# Mutating a minibinder against an ABM domain-containing protein

The target is an ABM domain-containing protein from Aurantimonadaceae.

Target sequence: MIILSGTLKATDERLDALASAMRTVLEETRREAGCIVYSFARDVLEPGLLRIYEEWESRELLAAHVKTAHVAAWHKALAEAGGAEANLHLIEVSSVEDFG

Starting binder sequence: SVIAELRRVLEENRGVSIEELYEKVESVFRRYLEENGIEYDELLETIFKNAFYMLFREASNRPRAISNFLIYIELLLQ

Here is the predicted structure of the unmutated complex.
Amino acid sequence: MIILSGTLKATDERLDALASAMRTVLEETRREAGCIVYSFARDVLEPGLLRIYEEWESRELLAAHVKTAHVAAWHKALAEAGGAEANLHLIEVSSVEDFG
Amino acid sequence: SVIAELRRVLEENRGVSIEELYEKVESVFRRYLEENGIEYDELLETIFKNAFYMLFREASNRPRAISNFLIYIELLLQ
């Protein structure tokens, strides 16, 4: 299992303008094989901060995801809006246990 | 390795325009693809270009932008 986790920092105005593009990439990605979690969340305190959280069954399925047309479209929309300050980490998970 | 070469280009080409930086980085990637018999089709070109501009257009922390870009390229080449 692979986790891709971190933030994209932009402005609230830029994130508002990207709402439709974000909806599309979320909807398409959640249909992909190997997508366990795919979530964008805006921070309640920090303006323009978008929390990115993804869980993938394997690195190979994440690699397939980054090669899709819907990821290309999302990156294009973000780039045209001015980009964002990315701080992302790829995490290899050794074990998972349910709590509770 | 291509990742080492891309890192070197990104670290060494400070003060050039983003378009000039893109051309240098894309040239390294394209050469690698050709040398390894990997087709550089329109989708892959679009993916590469959009990832680059998304990360570097207004990056304030260049080392972090480079690290995030190179992870992305590793995934593309897997």

Every structure and every effect on binding described here is a computational prediction rather than a measurement.

Variant 1. The mutation N68→Y, in helix 4 of the binder, leaves predicted affinity about the same. Asparagine forms a hydrogen bond to the backbone of target L88, whereas tyrosine rests against that leucine, so the added packing may simply offset the lost bond. The starting binder remains the parent sequence, the best design so far and the basis of the next variant.

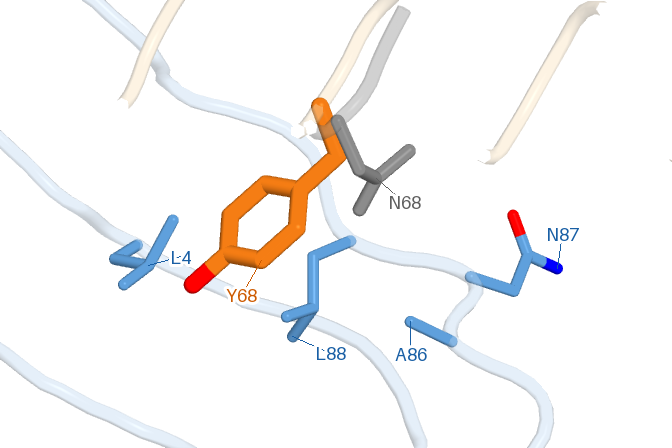
N68→Y beside target L4, A86, N87 and L88, with the old side chain in gray, the new one in orange and target residues in blue. Here and below, any dashes link polar atoms that lie close in one sampled model; the text follows the consensus of the predictions, so the two can differ.

Variant 2. L55→V/S60→A is predicted to weaken binding and is discarded. Position 55, in helix 3, only grazes the target with either side chain. In the following loop, binder S60 hydrogen-bonds to target E85 through both backbone and side chain, and alanine keeps neither bond. That loss is a plausible cause, although the two mutations are not tested separately.

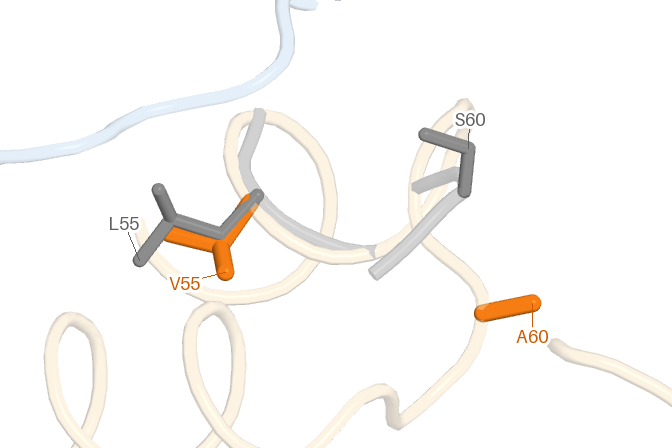
L55→V/S60→A, with the old binder laid onto the new pose and no target residue near enough to draw.

Variant 3. With N68→M, predicted affinity rises, and this variant becomes the parent sequence. Methionine gives up the bond to the target backbone but lies along target strand residues A86, N87 and L88. Its flexible, nonpolar chain may follow this surface better than a rigid tyrosine ring. Elsewhere, binder E58 gains packing against target A84 and E85, and binder R64 bonds to target H89.

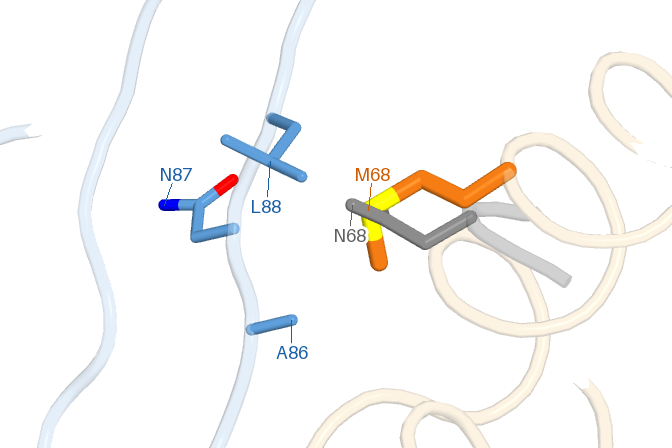
N68→M with target A86, N87 and L88.

Variant 4. The helix 4 pair Y72→I/L75→Y ranks far lower and is dropped. The ring of binder Y72 sits against target V66 and H75, which the shorter isoleucine scarcely reaches. Tyrosine at 75 keeps leucine's contacts with target L62, A63 and V66 and hydrogen-bonds to target R59. Lost packing at 72, excess bulk at 75, or both could be responsible.

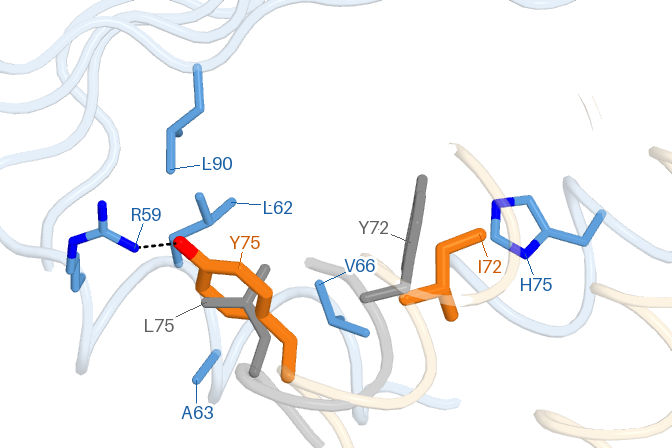
Y72→I/L75→Y among target R59, L62, A63, V66, H75 and L90.

Variant 5. L75→M is predicted to destabilize the complex, so leucine stays. Methionine meets the same target helix residues, R59, L62, A63 and V66, and also reaches target L90, while binder R64 loses its bond to target H89. The local contacts do not explain the decline; perhaps the branched, less flexible leucine fits this patch better.

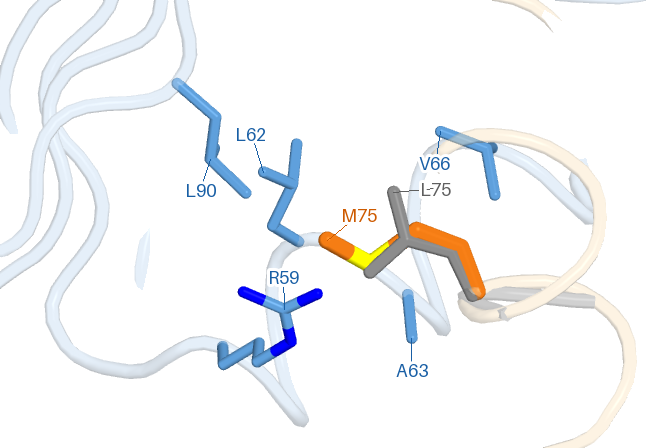
L75→M with target R59, L62, A63, V66 and L90.

Variant 6. Predicted affinity falls sharply with L43→W/R64→D, and neither mutation is kept. In helix 3, tryptophan contacts target A72 where leucine contacted A69. In helix 4, the short aspartate loses arginine's hydrogen bonds to target N87 and H89. Binder N50 also loses its bond to the backbone of target A72. Both helices are disturbed, so the penalty cannot be assigned to one mutation.

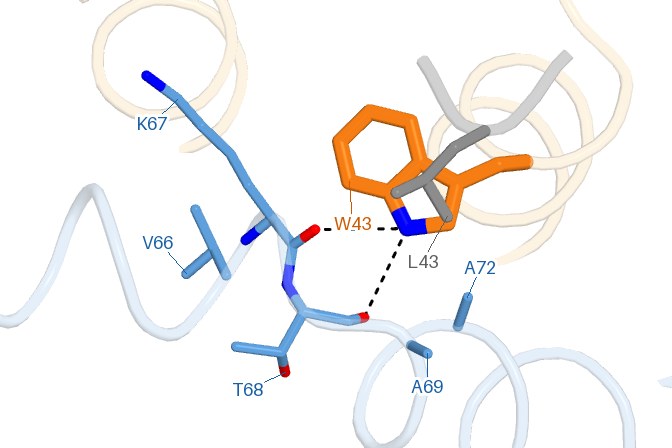
L43→W beside target V66, K67, T68, A69 and A72.

Variant 7. N50→G/M68→N is predicted to bind more tightly and becomes the parent sequence. Binder N68 recovers its bond to the backbone of target L88. Glycine, in helix 3, gives up asparagine's bond to target A72 and its packing against H75, but binder M54 now meets target A79 and forms a backbone-to-backbone hydrogen bond with A84. Removing the side chain may let the helix settle closer. Because this variant differs from the start only by N50→G, that mutation accounts for its advantage over the start.

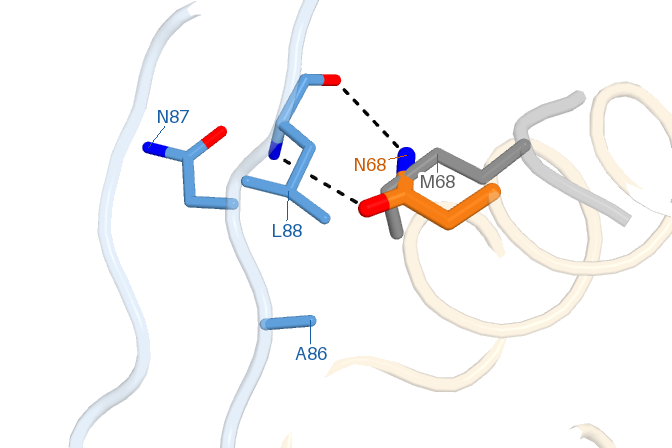
M68→N with target A86, N87 and L88.

Variant 8. R57→P/Q78→D is predicted to weaken binding greatly and is set aside. Proline loses arginine's bond to the backbone of target A79 and may distort the end of helix 3. Consistent with this, binder E58 and S60 in the adjoining loop lose their links to target R14 and E85. At the binder's C terminus, aspartate replaces glutamine's hydrogen bond to target R59 with a salt bridge, whose separate effect is unknown.

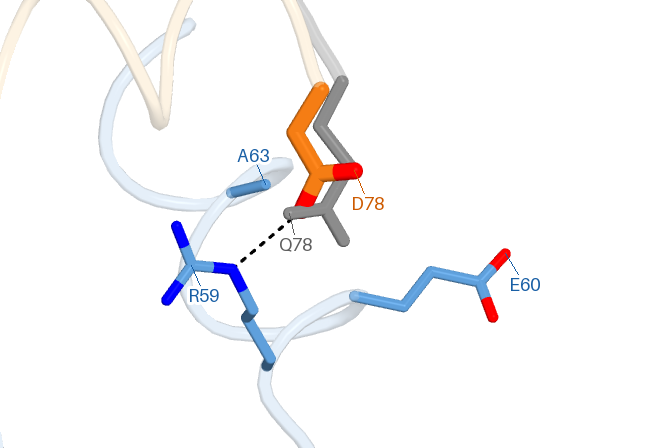
Q78→D beside target R59, E60 and A63.

Variant 9. The loop mutation A59→Y ranks level with the parent sequence, which is retained. Alanine and tyrosine both merely brush target E85, so the large ring adds little interface. Binder Y72 and L76 lose contact with target V66, without an evident effect on the ranking.

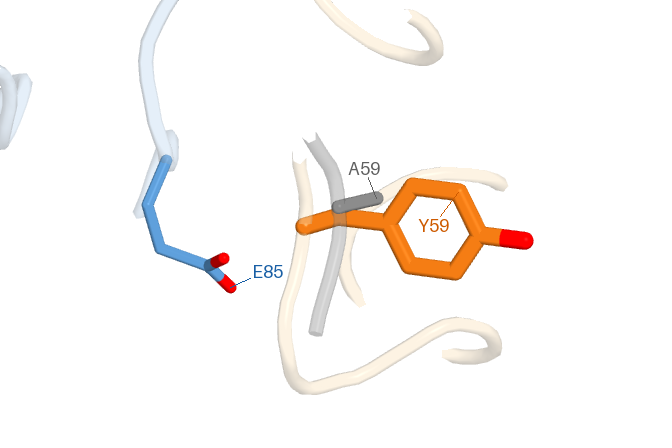
A59→Y near target E85.

Variant 10. S60→N/L75→Y is predicted to bind far more weakly and is rejected. Asparagine loses both of serine's bonds to target E85. Tyrosine reaches target L90 but leaves V66, and the salt bridge between binder E74 and target R59 disappears. Both variants containing Y75 rank far lower, which suggests that the ring is too bulky here, though each carries a second mutation.

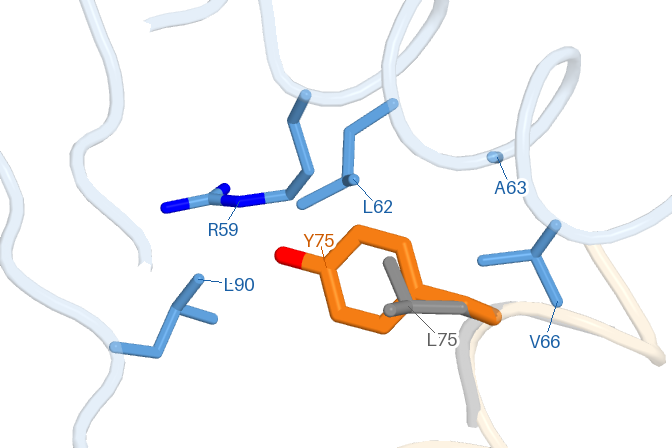
L75→Y among target R59, L62, A63, V66 and L90.

Variant 11. I47→A, in helix 3, is predicted to stabilize the complex and is carried forward. Isoleucine presses against target K67 and A72, whereas alanine makes only a glancing contact with A72. Other residues gain, however: binder T46 now meets target A72 and K76, and binder L76 meets target K67. As at position 50, a smaller side chain may allow the surrounding surface to fit better.

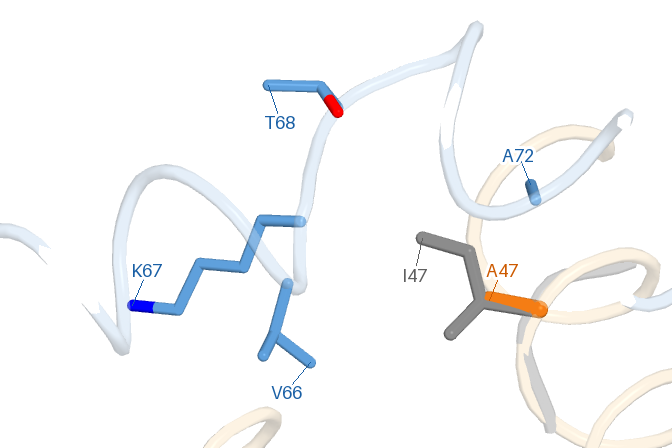
I47→A with target V66, K67, T68 and A72.

Variant 12. The combination A51→L/I71→M ranks higher and becomes the parent sequence. Position 51, in helix 3, stays at the fringe of target H75. In helix 4, methionine lies against target L90, which isoleucine hardly reached, and binder Y72 gains contact with target L88. Better nonpolar coverage of the target strand is a likely explanation, but a contribution from L51 cannot be excluded.

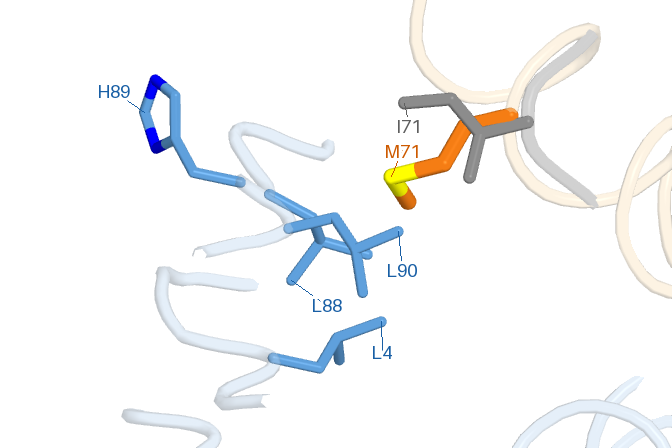
I71→M beside target L4, L88, H89 and L90.

Variant 13. G50→S makes no appreciable difference to predicted affinity, and glycine stays. Serine makes fuller contact with target H75 and K76, while binder T46 loses its contact with K76. The position appears to tolerate a small side chain without profiting from it.

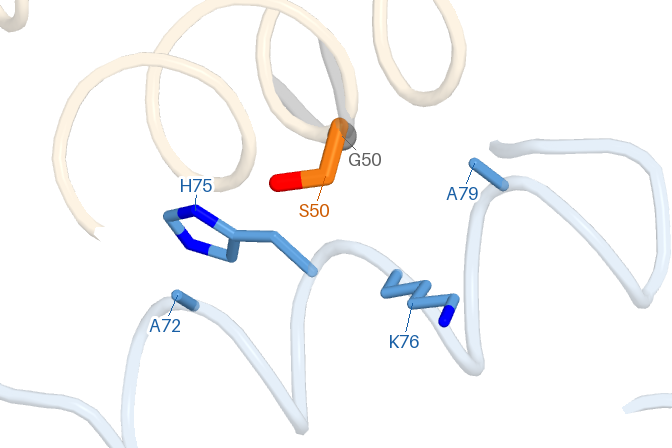
G50→S with target A72, H75, K76 and A79.

Variant 14. With S60→T/L76→M, the ranking holds steady and the parent sequence stands. Threonine has a hydroxyl group like serine's and preserves both bonds to target E85. Methionine, in helix 4, largely loses leucine's packing against target V66 and K67, suggesting that those contacts contribute little.

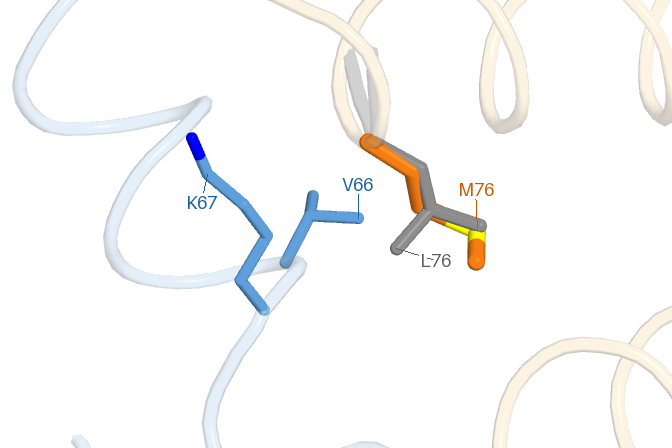
L76→M near target V66 and K67.

Variant 15. E58→K/L76→V is predicted to bind about as tightly as the parent sequence and is not adopted. Lysine replaces the loop's salt bridge to target R14 with a pairing of like charges, and valine draws back from target V66 and K67. The contacts would suggest a penalty, yet none is apparent. Salt bridges exposed to water often contribute little net energy, which may be the case here.

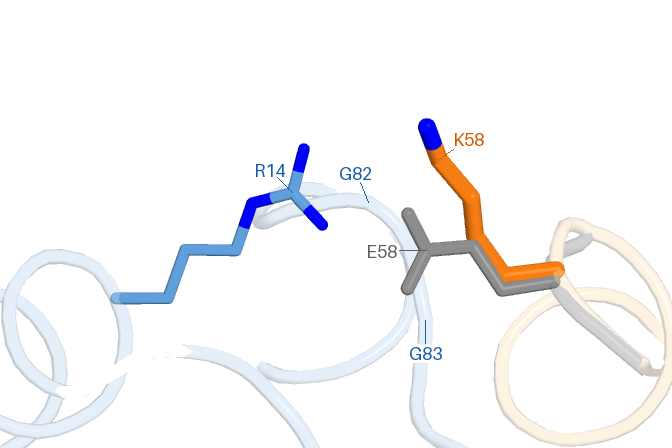
E58→K beside target R14, G82 and G83.

Variant 16. Predicted affinity is essentially unchanged by R57→S/S60→K, so neither mutation is taken up. Serine loses arginine's bond to target A79 and most of its contact with G82. Lysine loses the side-chain bond to target E85 but keeps the backbone bond. Variants 2, 8 and 10 all lose that backbone bond and rank lower, so the placement of the loop may matter more than its side chains.

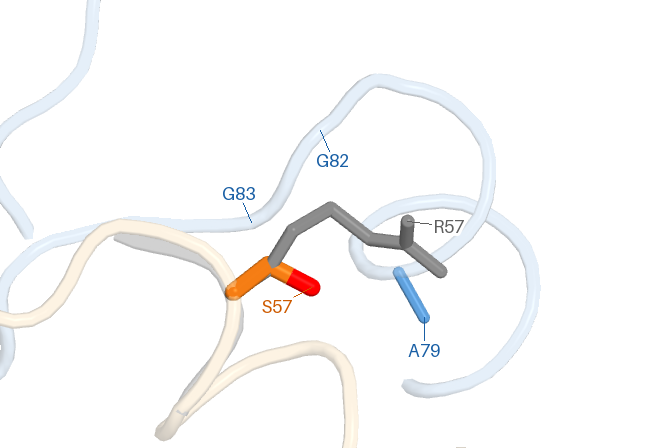
R57→S with target A79, G82 and G83.

Variant 17. N68→Q ranks alongside the parent sequence, and asparagine is kept. Glutamine retains the bond to the backbone of target L88 and extends its packing to A86 and N87, much as methionine did. Losses elsewhere may cancel this gain: binder N61 no longer bonds to target E85, and binder T46 leaves target K76.

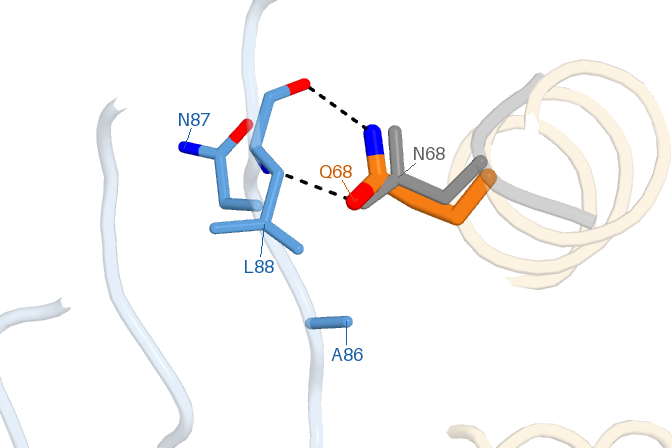
N68→Q along target A86, N87 and L88.

Variant 18. L51→N is predicted neither to strengthen nor to weaken binding, and leucine remains. Asparagine forms a hydrogen bond to target H75, which leucine only skims, while binder M71 takes over from Y72 against target L88. The new bond may do no more than repay the cost of stripping water from the polar groups.

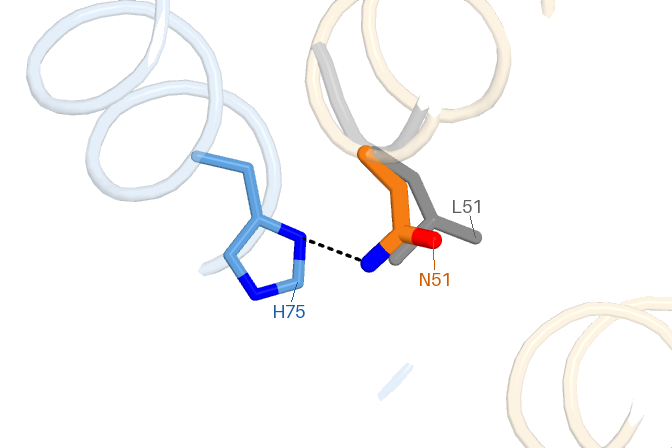
L51→N beside target H75.

Variant 19. L76→V alone leaves the predicted stability of the complex about the same and is not retained. The shorter valine loses most of its contact with target V66 and K67, and binder E74 loses its salt bridge to target R59. Position 76 thus appears tolerant, and comparison with variant 15 implies that E58→K also has little effect.

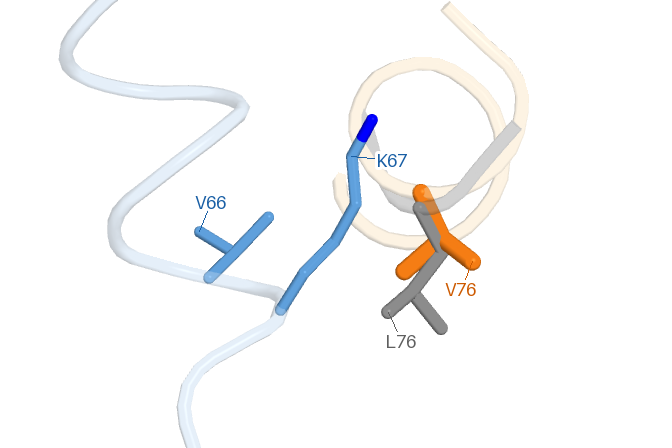
L76→V near target V66 and K67.

The best design overall is variant 12, which carries I47→A/N50→G/A51→L/I71→M relative to the start. It ranks far higher than the starting binder, and its interface is predicted with confidence.

Final binder sequence: SVIAELRRVLEENRGVSIEELYEKVESVFRRYLEENGIEYDELLETAFKGLFYMLFREASNRPRAISNFLMYIELLLQ

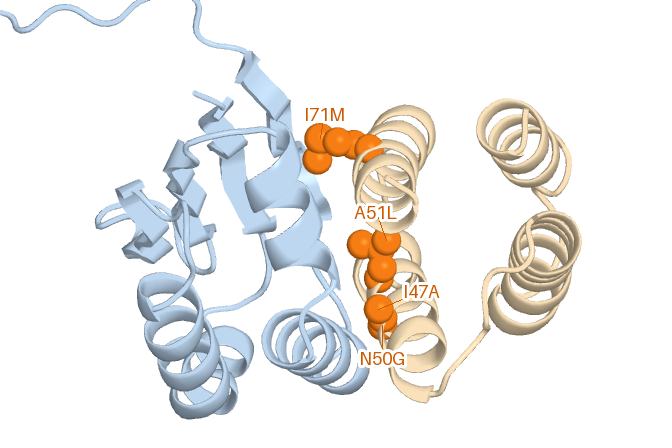
The whole final complex, with the target in pale blue, the binder in pale orange and the side chains that differ from the start as orange spheres.

Against this target, the predictions favor a binder whose helix 4 lays nonpolar side chains across a target helix and strand. Leucine is preferred at binder position 75, against target L62, A63 and V66. The best design pairs it with an aromatic Y72 against target V66, H75 and L88, and a long, flexible M71 reaching target L90. Position 68 can meet the strand with either an amide or a methionine. On helix 3, the predictions favor small residues at 47 and 50, which appear to let binder T46 and M54 engage the target. In the loop, they favor keeping the backbone of position 60 bonded to target E85, as serine, threonine and lysine all do.

Binder positions 51, 58, 59 and 76 tolerate the replacements tried, and an extra contact does not in itself raise predicted affinity. The predictions argue against methionine at 75. They also caution against tyrosine at 75, isoleucine at 72, proline at 57, alanine or asparagine at 60, and tryptophan at 43 with aspartate at 64, although the evidence for these comes only from paired mutations.